Minibinder mutations against the ribonuclease P protein component

A phenylalanine stands out among the lysines and arginines on one helix of the target, the ribonuclease P protein component from Thermodesulfobacteriales.

Target sequence: MSRVSGPHEYPVRTQDSEEPAPQGALATHGLKDLKGEGLSRAERLSRKRDFERVFRKGKRMDLPYLRVVYAPNEFPFRRIGFAVSKKVGKAVVRNRIKRLLREVFRRNKDLFPPGCDLVFIPRREILRLGPEELARELARAFGKRC

Starting minibinder, 69 residues: PEEIEEKIQTLLQEAEEKFYRKADDDDDEEDDPIYYVIKMLMMEIKEAIKKKENPEEALKLAELVLEIL

Structure prediction before any mutation:
């Protein structure tokens, strides 16, 4: 395993060896991100009925630059969703905020109540916080383990 | 008191104006169904006012909707 970043300037590779694959086809689909990378489709809240339930019945927790509304679900795992206002910024900015929040959730799941659906409502300024600082704020709010 | 219901109606009217004013922005919403949720919440607030149920909760819900809008 050379420097791991081997010949696939794209950080692609795992399998192979001789010929990475049928030519062209591999380049067309990029990197076969079929799944696997912490895909959280099951952990993602997407149905409007679930969002409505969380907003109607959920508890509200206010943090700097972030509001979290959460309610129990019927699954053995947590699910997250986002409500990012368009006044926060254009899609690039809103997606960056979602990425930050997904990273924090993924690395810190045990900070959140188990078996809950959580909706994150960020403000623009949340990007002033790094992931570690945001995790500390969440720990203070939910678990008091800071 | 009745002041809470008047405030809710004011907030709801403001939310409806903002909601329809933003209808022109077509973003990729597959990962963010926020406008569907706001629409449903505004309907819930209207029903709560009509039935005179839980005005304090309807007020908090209206404030949340405006925060998102």
């Amino acid at each position: 395993m050379s420097r791991v970043s081997g010949p696939h300037e794209y950080p692609v590779r795992t399998q192979d060896s001789e010929e990475p694959a049928p030519q062209g086809a591999l380049a067309t689909h990029g990197l076969k991100d079929l799944k696997g990378e912490g895909l959280s489709r099951a952990e993602r809240l997407s149905r409007k009925r679930d969002f409505e339930r969380v907003f109607r019945k959920g508890k509200r927790m206010d943090l700097p630059y972030l509001r979290v509304v959460y309610a129990p679900n019927e699954f053995p795992f947590r699910r997250i969703g986002f409500a990012v206002s368009k006044k926060v910024g254009k899609a690039v900015v809103r997606n960056r905020i979602k990425r930050l929040l997904r990273e924090v959730f993924r690395r810190n799941k045990d900070l959140f109540p188990p078996g809950c659906d959580l909706v994150f409502i960020p403000r623009r300024e949340i990007l002033r916080l790094g992931p570690e600082e945001l995790a500390r704020e969440l720990a203070r709010a939910f678990g008091k383990r800071c | 008191p009745e002041e809470i219901e008047e405030k809710i109606q004011t907030l709801l009217q403001e939310a409806e104006e903002k909601f329809y004013r933003k209808a022109d922005d077509d973003d990729d919403e597959e990962d963010d169904p926020i406008y569907y949720v706001i629409k449903m919440l505004m309907m819930e607030i209207k029903e709560a006012i009509k039935k005179k149920e839980n005005p304090e909760e309807a007020l908090k819900l209206a404030e949340l909707v405006l925060e998102i809008l």

That phenylalanine is F55, and its helical neighbours on the target include K48, F51, E52 and R56. All structures and outcomes below are model predictions, and none has been checked by experiment. Each candidate is made from the current lead, initially the starting design, which the model cannot place on the target with confidence.

Candidate 1. K50R, in binder helix 2, ranks about level with the starting design. One long, positive side chain replaces another, and neither version settles on the target, so there are no contacts to compare. K50 stays.

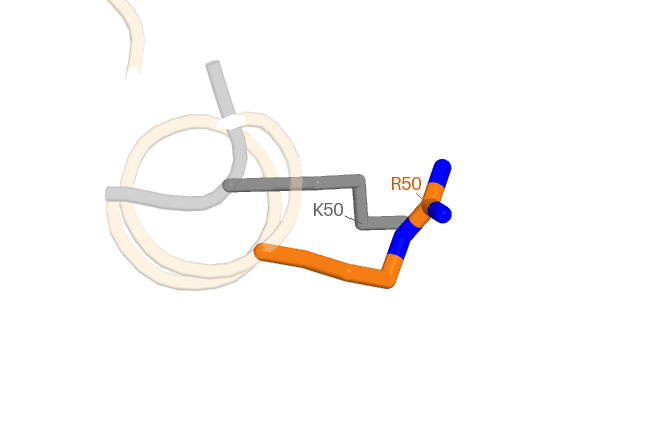
Close-up of binder K50R, with the old side chain gray and the new one orange; target residues, blue in the close-ups, are here too distant to draw. These views use one predicted model apiece and draw its polar contacts as dashes; the text counts only contacts that most of the models share.

Candidate 2. D28E + E44W, in a binder loop and helix 2 respectively, gives a better predicted binder. The design now takes up a defined position, with W44 against target R56, while E28 finds no lasting partner. A tryptophan ring is a plausible match for the flat, charged end of arginine, but the mutations arrive together and neither can be credited alone. Both enter the current lead.

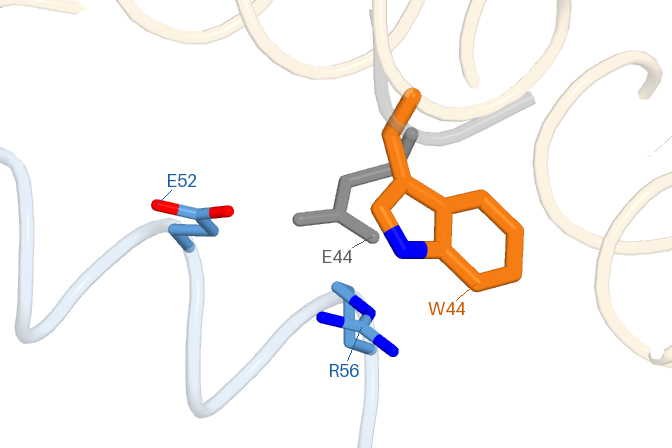
Binder E44W with target E52 and R56.

Candidate 3. D25E, in the binder loop, leaves the ranking essentially unchanged. D25 only grazes target K86, and the longer E25 has no consistent contact. Binder L64 also loses its packing against target I121, at no evident net cost. The length of this peripheral acid seems to matter little, and D25 is retained.

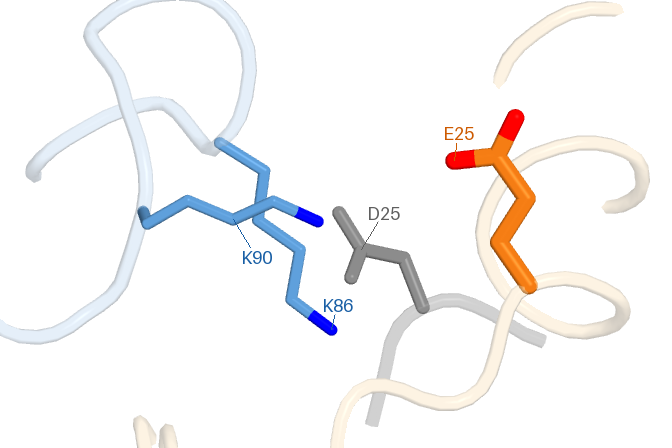
Binder D25E shown with target K86 and K90.

Candidate 4. With D27Q, in the same loop, the modelled interface deteriorates. D27 has no stable partner, and Q27 merely brushes target K86. Elsewhere, binder P33 comes away from target S46, and binder I68 from target A83. Removing a negative charge near this basic patch may weaken longer-range attraction, though the local contacts do not establish that. The current lead keeps D27.

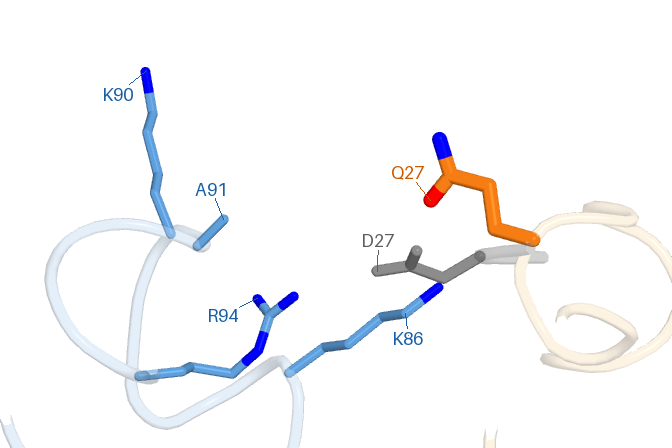
Binder D27Q alongside target K86, K90, A91 and R94.

Candidate 5. L61F, in binder helix 3, ranks lower and is dropped. L61 rests against target F55 and R56, whereas the phenylalanine variant has no reliable placement. Both side chains are hydrophobic, so the likely difficulty is fitting a larger, rigid ring into the space that leucine occupies.

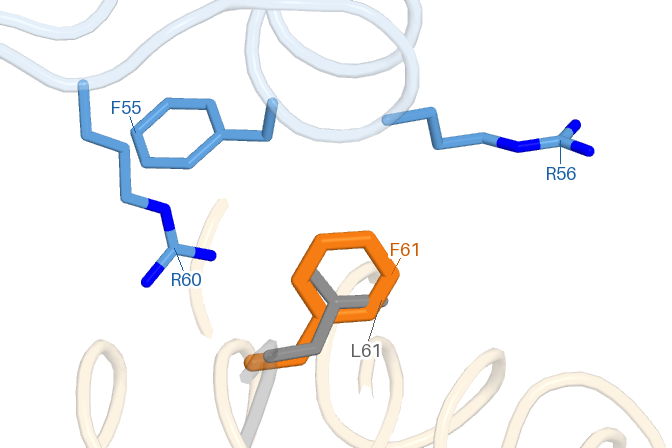
Binder L61F with target F55, R56 and R60.

Candidate 6. L41K, in binder helix 2, makes a far poorer predicted binder. L41 also lies against target F55 and R56, and with lysine the model no longer finds a convincing complex. Lysine probably gives the phenylalanine ring less hydrophobic cover while bringing a positive charge close to the arginine. L41 stays.

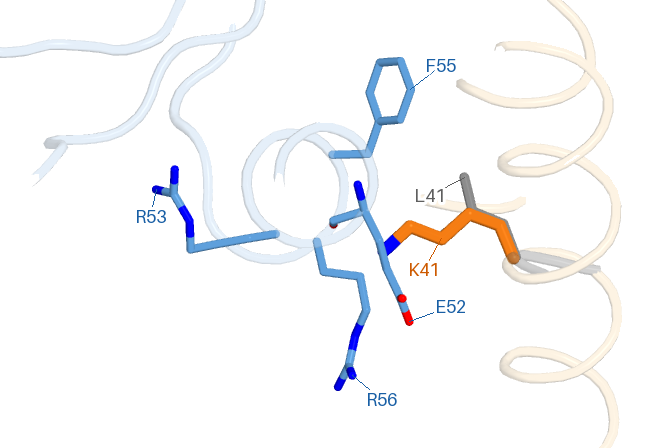
Binder L41K laid onto the earlier design's pose, with target E52, R53, F55 and R56.

Candidate 7. E28D + L64I, in the binder loop and helix 3, ranks below the current lead. Neither acid at position 28 holds a target contact. L64 meets target F55 and I121, while I64 meets F55 and R60. Packing also disappears between binder D32 and target F51, and between binder L41 and target R56. Isoleucine branches closer to the backbone and may shift the fit, but its effect cannot be separated from the loop change. Neither mutation is kept.

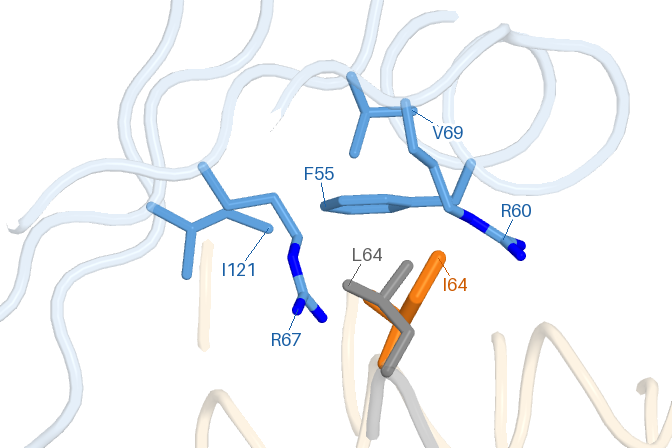
Binder L64I among target F55, R60, R67, V69 and I121.

Candidate 8. L69Q, at the binder's C terminus, yields a poorer predicted binder and is set aside. L69 makes only glancing contact with target S85 and K87, yet the position of the whole binder becomes uncertain with glutamine. Such light contacts do not readily explain the result.

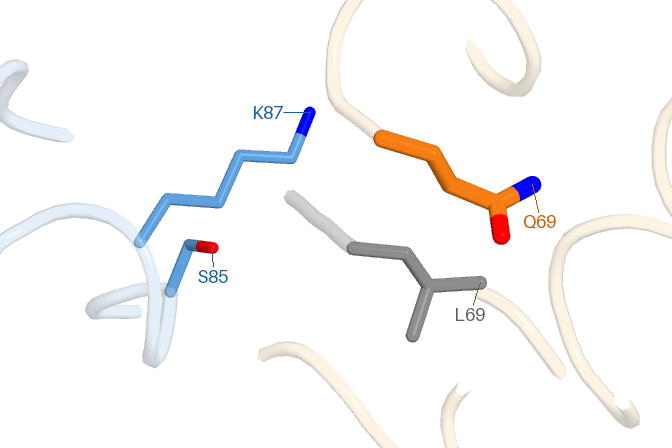
Binder L69Q with target S85 and K87.

Candidate 9. L41F, in binder helix 2, ranks lower. Leucine's packing against target F55 and R56 gives way to a complex with no dependable arrangement. The setback is smaller than with lysine, which suggests that hydrophobic character helps here but that size and shape must fit too. Leucine is retained.

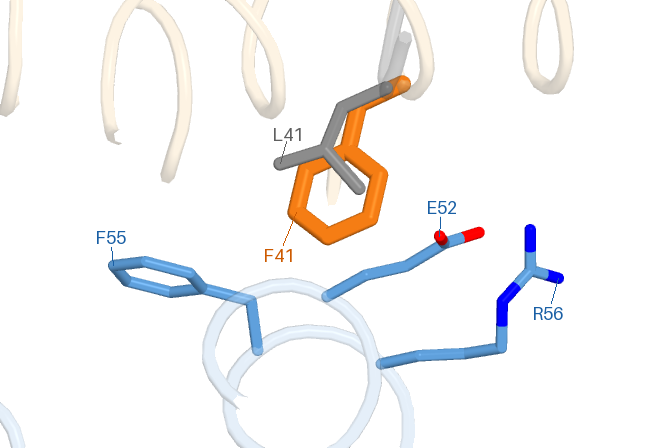
Binder L41F beside target E52, F55 and R56.

Candidate 10. With M40S, in binder helix 2, the modelled interface improves. M40 leans on target E52; S40 hydrogen-bonds to that glutamate and sits against target K48. Binder P33 and Y36 give up their own packing against K48. A small hydroxyl side chain plausibly suits this charged spot better than a long, nonpolar one. M40S joins the current lead.

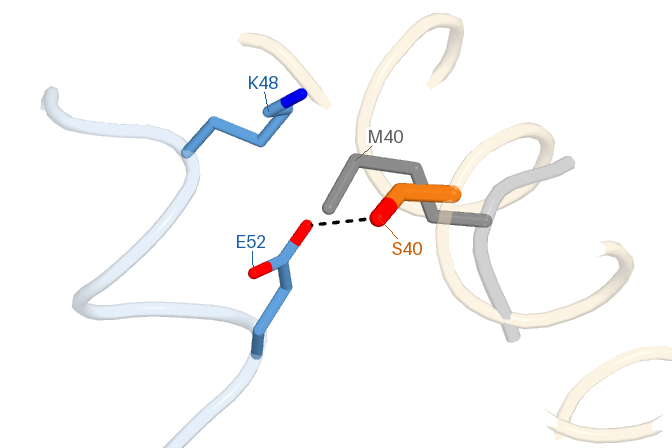
Binder M40S with target K48 and E52.

Candidate 11. L64R, in binder helix 3, ranks far lower. In the current lead, L64 lies against target F55 and R60, but the arginine variant cannot be placed with confidence. The mutation probably spoils a hydrophobic contact and adds repulsion from target R60 and nearby R67. L64 stays.

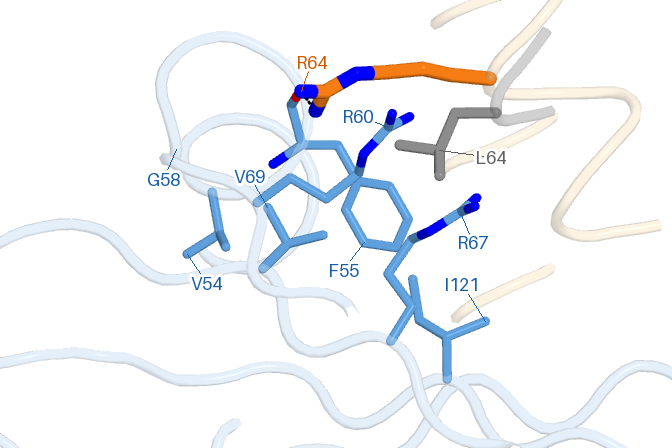
Binder L64R among target V54, F55, G58, R60, R67, V69 and I121.

Candidate 12. P33L, early in binder helix 2, produces a better predicted binder. P33 touches target S46 and F51, and L33 keeps both while adding K48. Nearby, binder E28 gains a hydrogen bond to target N95, and binder E28 and E30 form salt bridges with target K98. Leucine offers more nonpolar surface and restores the backbone NH that proline lacks, which may let this stretch present its acids more favorably. The mutation is carried forward.

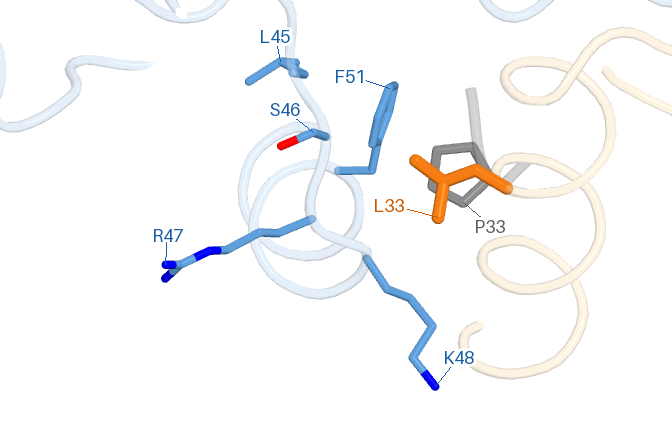
Binder P33L with target L45, S46, R47, K48 and F51.

Candidate 13. E30Y + L33F, both in binder helix 2, causes the modelled interface to deteriorate. E30 forms salt bridges with target K98 and R102; Y30 instead packs against target F51 and F82 and hydrogen-bonds to the F82 backbone. F33 retains leucine's partners and adds target R47. Binder E28 loses its salt bridge to target K98, and binder S40 its hydrogen bond to target K48. The added aromatic packing may not repay the lost charge pairing, though neither mutation is tested alone. Both are discarded.

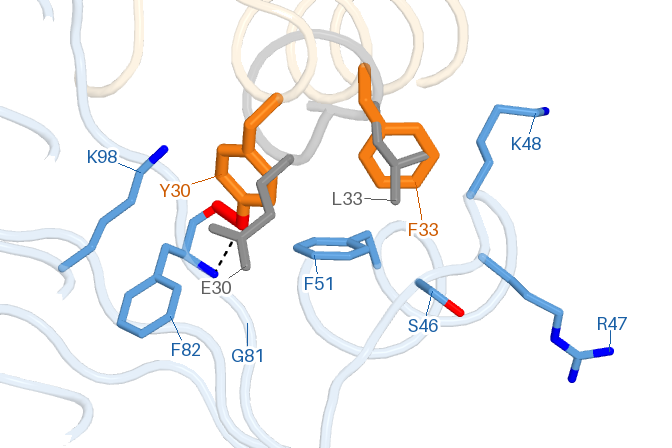
Binder E30Y + L33F with target S46, R47, K48, F51, G81, F82 and K98.

Candidate 14. V37T, in binder helix 2, ranks higher and becomes the current lead. V37 contacts target K48, F51 and F55, while T37 keeps both rings and exchanges K48 for E52. Binder E67 also comes to rest on target I121. Threonine has nearly the shape of valine, and its hydroxyl may suit the boundary between aromatic and charged residues, although no hydrogen bond from it to the target appears.

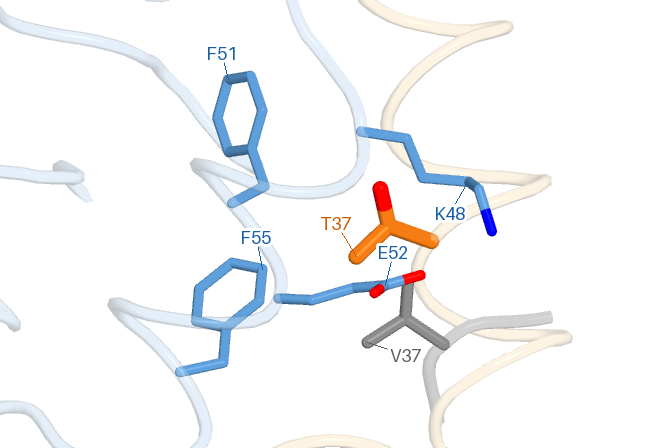
Binder V37T beside target K48, F51, E52 and F55.

Candidate 15. L61F, tried again in helix 3 of the updated binder, gives a much poorer predicted binder. L61 contacts target F55 and R56, but F61 reaches only R56. Binder L41 also parts from target E52, and binder K60 loses its backbone hydrogen bond to target R60. Together with candidate 5, this suggests that the ring fits badly and displaces its neighbours. L61 remains.

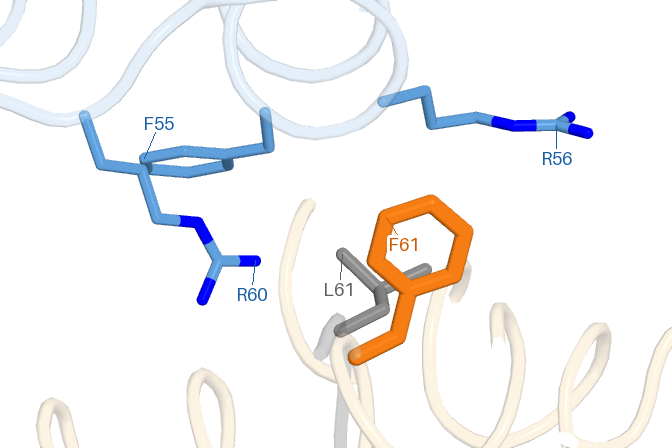
Binder L61F shown with target F55, R56 and R60.

Candidate 16. With L41D, in binder helix 2, the modelled interface deteriorates sharply. L41 spans target E52, F55 and R56, and the aspartate variant has no well-defined position. Although the target is basic overall, a short acid here probably leaves F55 poorly covered and repels E52. The mutation is rejected.

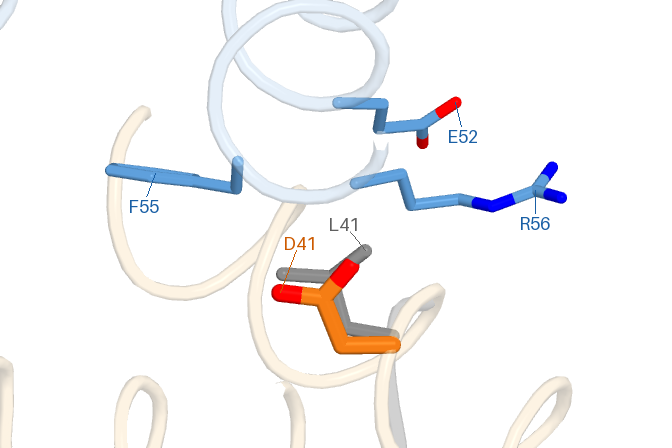
Binder L41D laid onto the earlier design's pose, with target E52, F55 and R56.

Candidate 17. L41M, at the same binder position, ranks on a par with the current lead. Of leucine's target partners E52, F55 and R56, methionine keeps only F55. Set against lysine, aspartate and phenylalanine, this suggests that the main need is a nonpolar side chain of about leucine's size on that ring. The current lead keeps L41.

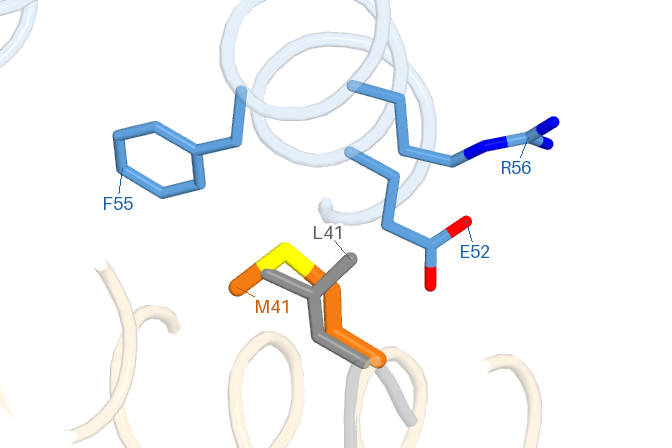
Binder L41M with target E52, F55 and R56.

Candidate 18. L69E, at the binder's C terminus, ranks lower. The backbone hydrogen bond to target S85 persists and another forms to target K87, but binder E30 loses its salt bridge with target R102. Since glutamine also fares worse, leucine's nonpolar character may matter here, though the contacts do not show how. L69 is kept.

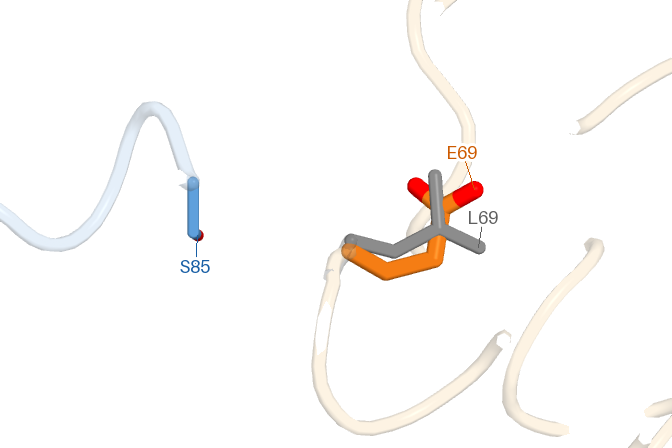
Binder L69E with target S85.

Candidate 19. K60H, in binder helix 3, makes no appreciable difference to the ranking. Lysine and histidine both hydrogen-bond through the backbone to target R60, which may be why the side chain can change. The salt bridge from binder E30 to target R102 disappears here too, so that loss alone is unlikely to explain candidate 18. K60 stays.

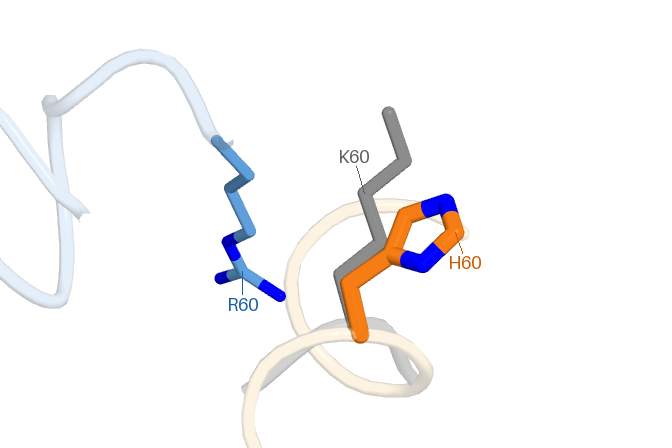
Binder K60H with target R60.

The best design overall is candidate 14, which carries D28E + P33L + V37T + M40S + E44W. It ranks far higher than the starting design, and its interface is predicted with confidence.

Final sequence: PEEIEEKIQTLLQEAEEKFYRKADDDDEEEDDLIYYTIKSLMMWIKEAIKKKENPEEALKLAELVLEIL

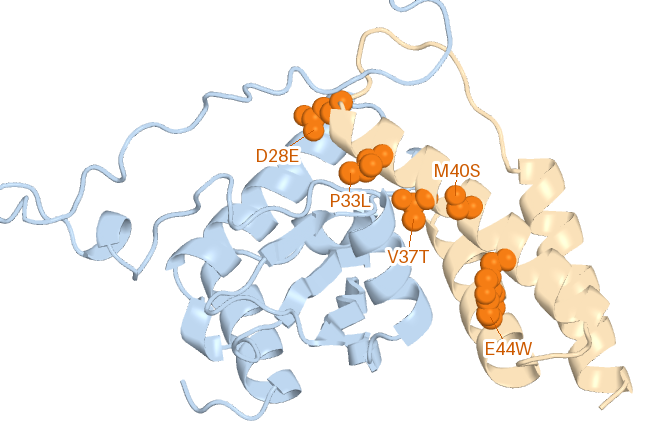
The whole final complex, with the target pale blue, the binder pale orange and the side chains that differ from the start as orange spheres.

The predictions favor a closely fitted, mostly aliphatic surface over target F51 and F55. Binder L41, L61, L64 and I68 gather around F55, with L64 and I68 extending to target I121, while binder L33 and I34 cover F51. Leucine is preferred to proline at binder position 33, and methionine is tolerated at 41. The roles of binder I34 and I68 rest on modelled contacts alone, since neither is mutated.

Where this patch meets target K48 and E52, small hydroxyl side chains are favored: binder T37 lies across both rings and E52, and binder S40 hydrogen-bonds to K48 and E52. Farther out, the modelled interface pairs binder acids with target bases: E30 with K98 and R102, D31 with R94 and K98, E57 with R56, and E67 with R67. Binder W44 also rests on target R56, though its benefit is seen only together with D28E.

On the binder, the predictions argue against either charge at position 41, arginine at 64, phenylalanine at 41 or 61, and glutamine in place of D27. They also disfavor glutamine or glutamate at 69 and the aromatic pair at 30 and 33. Overall, they favor leucine-sized nonpolar side chains at the centre, small polar ones at its edge, and acids facing the target's surrounding lysines and arginines.